Scientist: The target is the bacterial chemotaxis protein CheY: MTKILVIDDDSQILEMVTEFLADAGYEVFGASDGDKGVELFREKSPDLVITDIIMPGKEGIGTLMDIKNQAPDVKAIAISGGGRVVRASDALKDASFFGAEEIIEKPFSCDNLLETVKKVLGESNKS

The starting binder is: SLHKYSALGILMLRTYKEYLRRRRAGLPVDVAGLTAAQIEKMKEHLKKVYGLTDEEFYRDVEEV

Predicted structure:
């Protein structure tokens, strides 16, 4: 079963994403901050990390770098707070510097999240 | 101005700013889990993505 780690300090987002992806057939682990996220990553060895890049305390960049240092081949999706007027391609290029495969801007739908998860895992268009 | 940058671009600028402050102070220069080599690659990345000269990059680093 594919294992997904979700890191977000917003408890409503964390619960929603965890429940939705679990219902989609993934084994999902949630962390409310970057330090807990890195700890869970070591313990569970997930196939995919979904992390908010803007979090209090340990910033998402530091969290993603710690995870990528431990497991360079792990797949990653960055979540970004919207509200900046920037080219989407520039945001993705910035995320890809740290090894994120995709970026998702808040607010997002659960369907968009699942589509992106399947794309990154190589499961696109599977029924 | 800084409003052209993505949220992660802003974080990258802040990371470079702290790296410079540490380097000038003779402190350990690893920041946010990045080596100095990775941080210098991060500068070249930002210059390429946002079309910056060195002067523009260092100005933006000071402003963040």
């Amino acid at each position: 079963m594919t294992k997904i780690l979700v890191i977000d300090d917003d408890s409503q987002i964390l619960e929603m994403v965890t429940e939705f992806l679990a219902d989609a057939g993934y084994e999902v682990f949630g962390a409310s901050d970057g330090d807990k996220g890195v700890e869970l990553f070591r313990e569970k060895s997930p196939d995919l990390v979904i992390t908010d890049i803007i979090m209090p305390g340990k910033e998402g960049i530091g969290t993603l770098m710690d995870i990528k240092n431990q497991a360079p081949d792990v797949k990653a999706i960055a979540i970004s707070g919207g509200g900046r007027v920037v080219r989407a391609s520039d945001a993705l290029k910035d995320a890809s510097f740290f090894g994120a495969e995709e970026i998702i801007e808040k607010p997002f739908s659960c369907d968009n999240l699942l589509e992106t998860v399947k794309k990154v895992l190589g499961e696109s268009n599977k029924s | 101005s800084l409003h052209k940058y993505s949220a992660l671009g802003i974080l990258m600028l802040r990371t470079y700013k702290e790296y410079l402050r540490r380097r000038r102070a003779g402190l350990p220069v690893d920041v946010a889990g990045l080596t100095a080599a990775q941080i210098e690659k991060m500068k070249e990345h930002l210059k390429k993505v946002y079309g910056l000269t060195d002067e523009e990059f260092y100005r933006d680093v000071e402003e963040v």

All the structures and binding outcomes here are predictions from modeled complexes, not measurements.

Do the binder replacements L11E, D30S and Q38E tend to improve or spoil binding?

Colleague: They are predicted to improve it, so this mutant becomes the reference. In the first helix, Leu11 only grazes the target's Ile53 and Ile54, whereas Glu11 rests against Ile54, presumably through its carbon stem. In the second, Glu38 settles onto target Met65, which Gln38 merely brushes. Loop position 30 makes no lasting contact either way. No single replacement can take the credit.

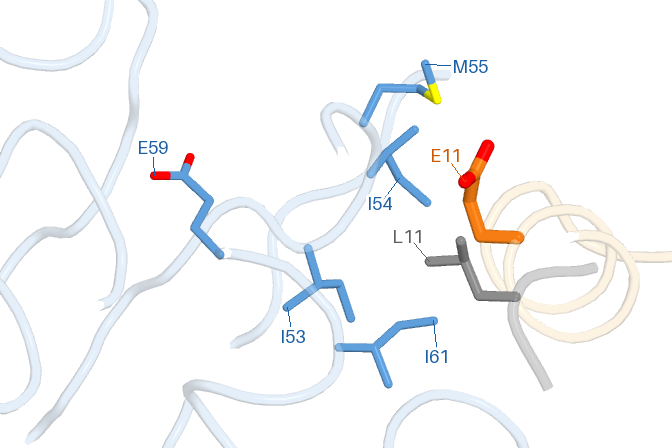
L11E near Ile53, Ile54 and Ile61, with the old side chain gray, the new one orange and target residues blue. The close-ups each come from a single predicted structure, whose polar contacts are dashed; the description keeps to bonds found in a majority of the models.

Scientist: How would you tag A7P: better, worse or tie?

Colleague: Better, by prediction, and it is carried forward. Like alanine, Pro7 lightly touches the target's Ile54, Gly81 and Arg84, and it also reaches Ser80 and Val86. Binder Leu34 gains contact with target Phe98. Proline may help by stiffening the start of the first helix.

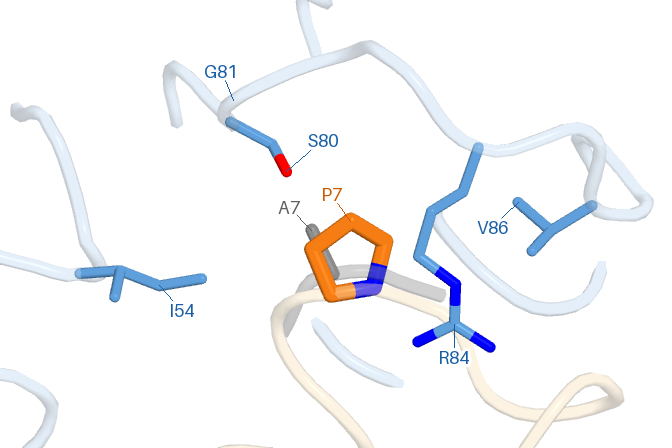
A7P beside the target's Ile54, Gly81 and Arg84.

Scientist: Does combining P7A, R22T and L27E improve or worsen binding?

Colleague: It worsens predicted binding. Ala7 leans on target Arg84, but binder Leu8 loses target Ile54 and binder Leu34 loses Phe98. Positions 22 and 27 have no stable target contact before or after, so removing the proline is the likeliest cause.

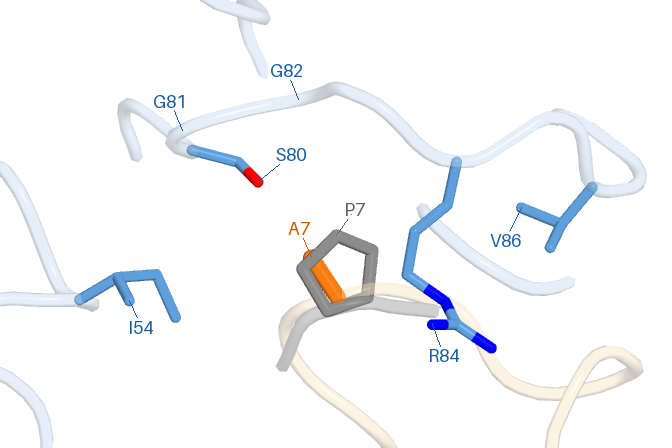
P7A beside the target's Ile54, Ser80 and Arg84.

Scientist: Do L2I, L8I and E38P tend to help or hurt?

Colleague: They help in the model, and the reference now includes them. Ile2 keeps the backbone hydrogen bond to target Arg84. Ile8 still sits against the target's Ile53, Ile54, Asp94, Ala95 and Phe98, a largely hydrophobic patch, but loses Ile61. Pro38 only skims target Met65 and Phe97, giving up glutamate's hydrogen bond to Asn69, and binder Leu34 leaves Phe98. These contacts don't explain the gain.

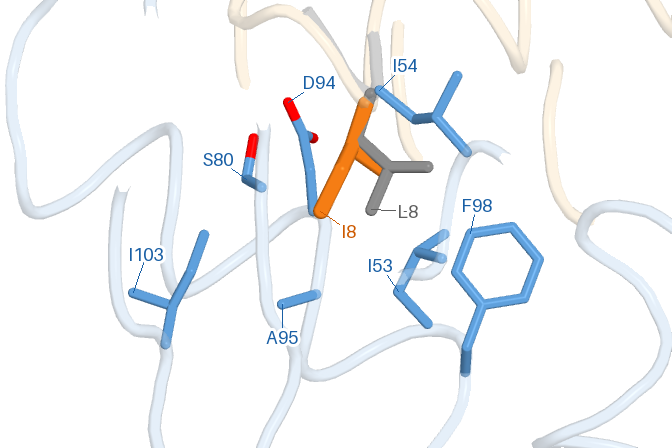
L8I among the target's Ile53, Ile54, Ala95 and Phe98.

Scientist: Better, worse or tie for P7A, I8L and P38Q?

Colleague: Worse, as modeled. Ala7 touches the target only lightly, Leu8 regains target Ile61, Gln38 rests on target Met65, and binder Leu34 recovers Phe98. Extra contact evidently isn't enough. Losing both prolines may loosen the helices, though the replacements can't be separated.

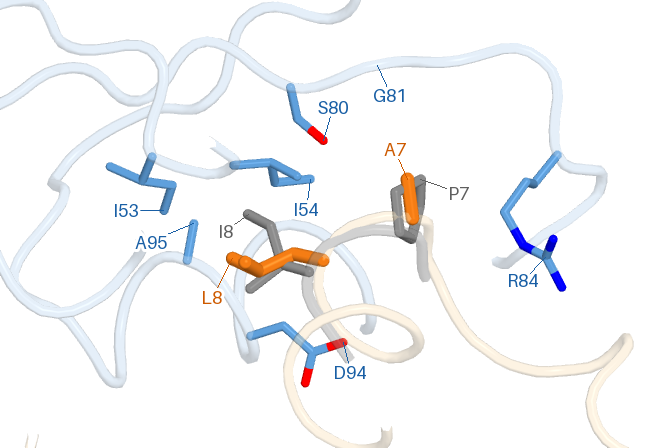
I8L and P7A near the target's Ile53, Ile54 and Arg84.

Scientist: Can you tell me whether G33Y improves or worsens binding?

Colleague: It is predicted to worsen it greatly. Gly33, in the binder's connecting loop, makes a backbone-to-backbone hydrogen bond with target Lys58. Tyr33 bonds to target Asp35 instead, and the binder's Ile2 and His3 lose their backbone bonds to Arg84. This close approach probably needs glycine's small size or flexibility.

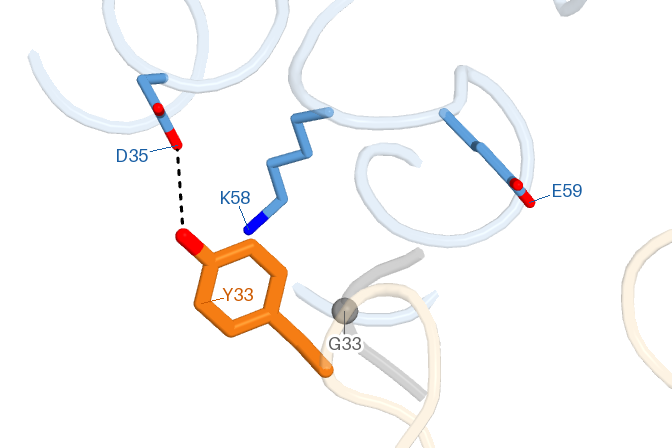
G33Y with the target's Asp35, Lys58 and Glu59.

Scientist: Does K41E tend to improve or spoil binding?

Colleague: The prediction is that it spoils it badly. Both side chains lie against target Phe97 from the second helix, yet the backbone bonds to Arg84 disappear, as does the one between binder Ala32 and target Gly62. A negative charge may suit this face poorly, since the target's Asp94 is nearby.

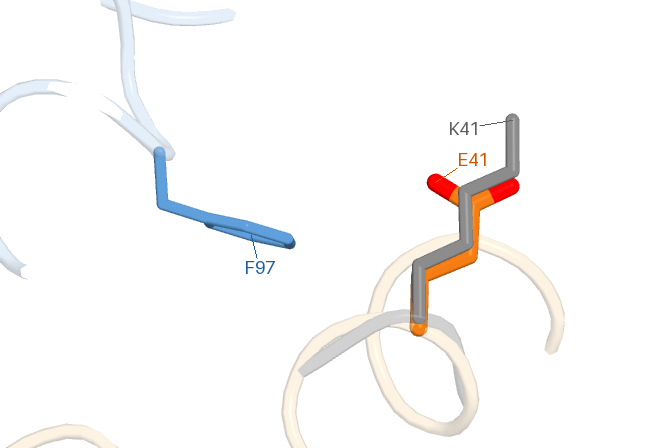
K41E against the target's Phe97.

Scientist: Which tag fits S6A, I8L and T15I?

Colleague: Far worse, with no reliable placement predicted. In the reference, Ser6 contacts target Ala91 and hydrogen-bonds to Asp94, Ile8 fills the hydrophobic patch, and Thr15 grazes target Ile61. Alanine lacks serine's hydroxyl, which may matter, but the other replacements could contribute.

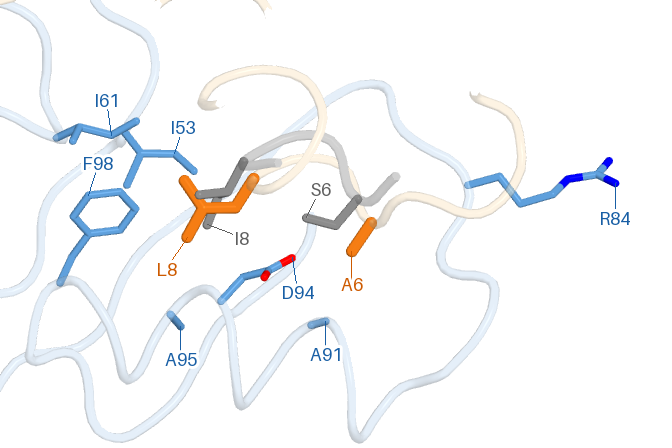
I8L and S6A near the target's Ile53, Ala91 and Asp94.

Scientist: Do K4R, I8L and T15I improve or worsen binding?

Colleague: They worsen it sharply in the model. Lys4, in the opening loop, brushes target Arg84 and Val86, while Arg4 brushes only Val86. Leu8 adds target Ile61, which Ile15 touches as faintly as threonine does. The backbone bonds to Arg84 vanish and binder Glu11 leaves Ile54. Which replacement is responsible is unclear.

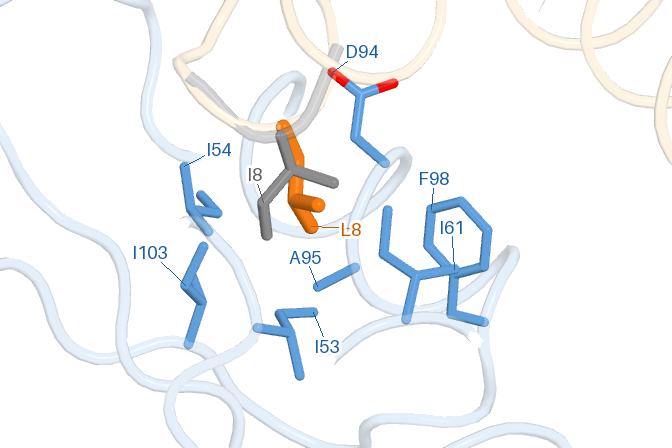
I8L among the target's Ile53, Ile61 and Phe98.

Scientist: Do S6T, P7A and I8L tend to help or hurt?

Colleague: They are expected to hurt a great deal, and the binder's position becomes uncertain. Threonine keeps a hydroxyl, but its extra methyl may crowd serine's site by target Ala91 and Asp94. With Pro7 and Ile8 also replaced, that remains a guess.

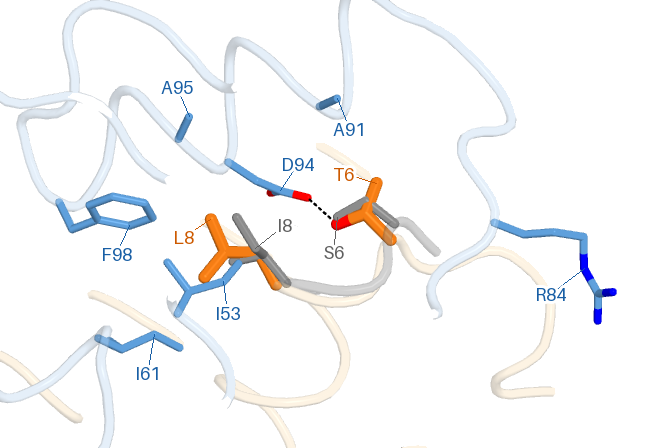
I8L and S6T near the target's Arg84, Ala91 and Asp94.

Scientist: Is M12H better, worse or a tie?

Colleague: Far worse, by prediction, with no trustworthy binding arrangement. Met12 reaches from the first helix to the target's Asp94, Phe97 and Phe98. A rigid, polar ring probably can't follow those surfaces as flexible methionine does.

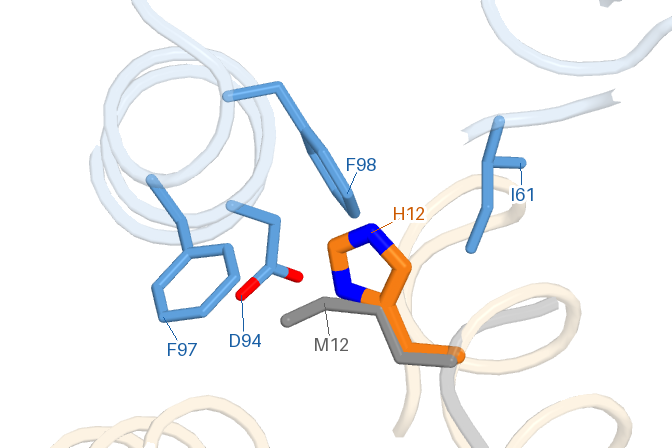
M12H laid onto the reference pose, beside the target's Asp94, Phe97 and Phe98.

Scientist: Does M12F improve or worsen binding?

Colleague: It worsens predicted binding severely, again leaving the placement unresolved. Phenylalanine is hydrophobic, so the site by target Phe97 and Phe98 appears to demand methionine's slender shape as well as its greasiness.

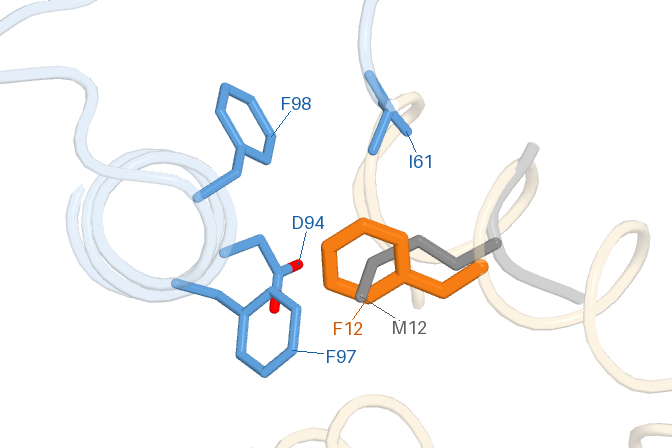
M12F beside the target's Ile61, Phe97 and Phe98.

Scientist: Does P38V tend to improve or spoil it?

Colleague: It spoils modeled binding considerably. Val38 presses on target Met65 and Phe97, which proline only skims, and binder Pro7 gains target Gly83. However, the backbone bonds to Arg84 and Gly62 are lost. Closer contact here may come at the expense of the fit elsewhere.

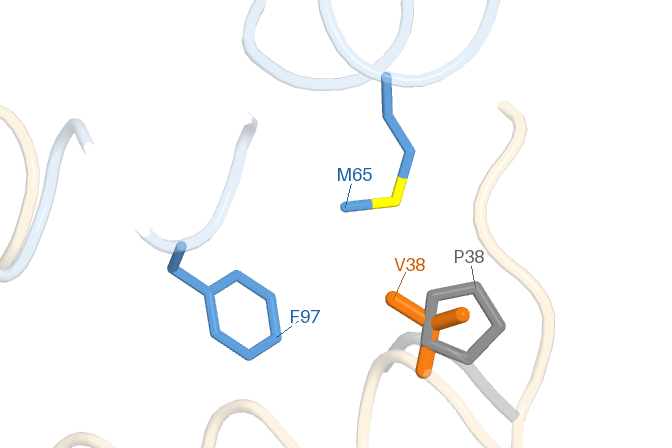
P38V with the target's Met65 and Phe97.

Scientist: What tag does P7V get?

Colleague: Far worse, in the prediction. Val7 sits firmly on the target's Ile54 and Arg84, where proline has only glancing contacts with Ile54, Ser80 and Gly81. The contacts don't account for the drop, which fits proline's value lying in backbone shape.

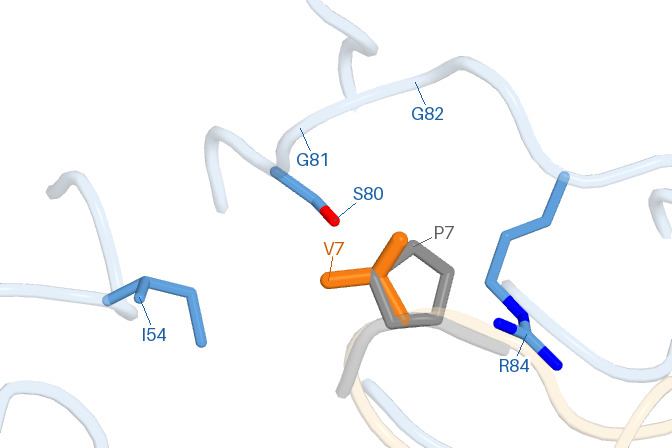
P7V near the target's Ile54, Gly81 and Arg84.

Scientist: Do P7Y, T15M and L34R improve or worsen binding?

Colleague: They are computed to worsen it greatly, and the binder shifts. Tyr7 grazes target Gly82, Arg84 and Val85, while Met15 settles on Ile61 and Met65. Arg34 trades leucine's contacts with target Gly62 and Met65 for a salt bridge to Asp66. Binder Ile8 gains Ala91, but Glu11 leaves Ile54 and the Arg84 backbone bonds break. The added bulk may displace the binder.

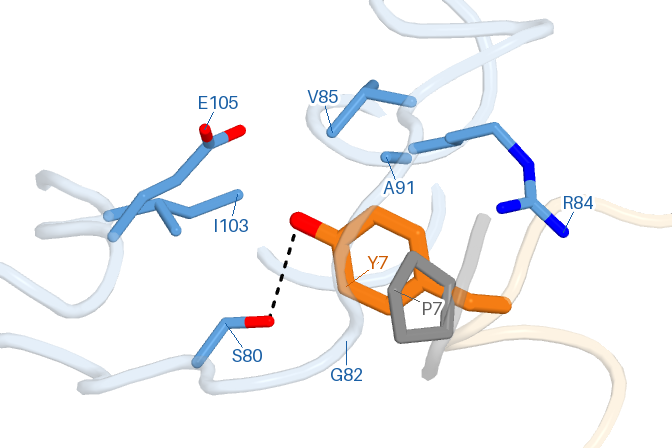
P7Y near the target's Gly82, Arg84 and Val85.

Scientist: Do S6E, I8V and M12I tend to help or hurt?

Colleague: They hurt predicted binding heavily, leaving no dependable pose. Glu6 would put a negative charge where serine bonds to target Asp94. Val8 is smaller than isoleucine, and Ile12 branches where methionine extends toward target Phe97 and Phe98. Any of these could contribute.

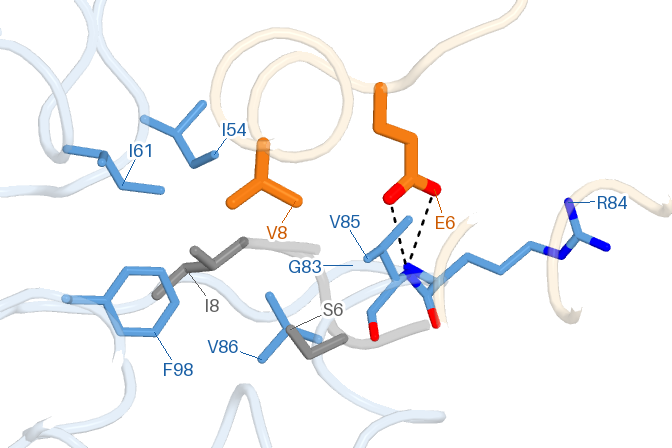
I8V and S6E with the target's Ile54, Arg84 and Phe98.

Scientist: Which design comes out best?

Colleague: The reference carrying L2I, A7P, L8I, L11E, D30S and Q38P. It is predicted to bind far better than the start, with a confidently modeled interface: SIHKYSPIGIEMLRTYKEYLRRRRAGLPVSVAGLTAAPIEKMKEHLKKVYGLTDEEFYRDVEEV

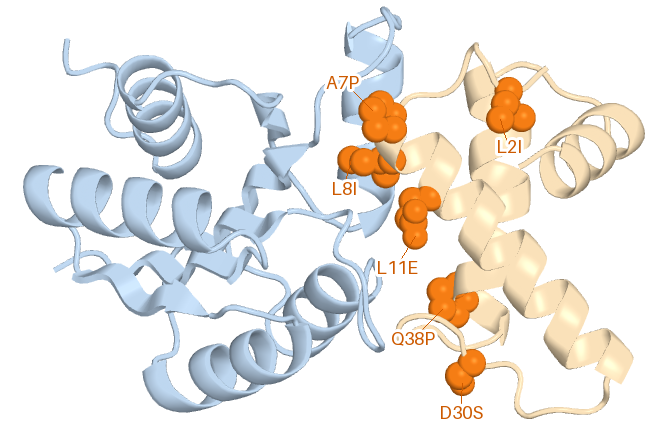
The final complex, with the target pale blue, the binder pale orange and side chains that differ from the start as orange spheres.

Scientist: What does this target want from a binder?

Colleague: The predictions favor nonpolar side chains of the right shape on the target's Ile53, Ile54, Phe97 and Phe98, supplied by binder Ile8, Met12 and Met42. Binder Lys41 also covers Phe97, Glu11 lies on Ile54 and Ile61, Leu34 on Met65, and Val49 on Asp90 and Lys93. Target Asp94 takes hydrogen bonds from binder Ser6, His45 and Tyr50, although Met42, His45, Val49 and Tyr50 are never varied.

They also favor prolines at binder positions 7 and 38, and loops whose backbones reach the target's Arg84, Gly62 and Lys58. They argue against rings at binder position 12, bulk at 33, glutamate at 41, and valine at 7 or 38, even where it adds contact.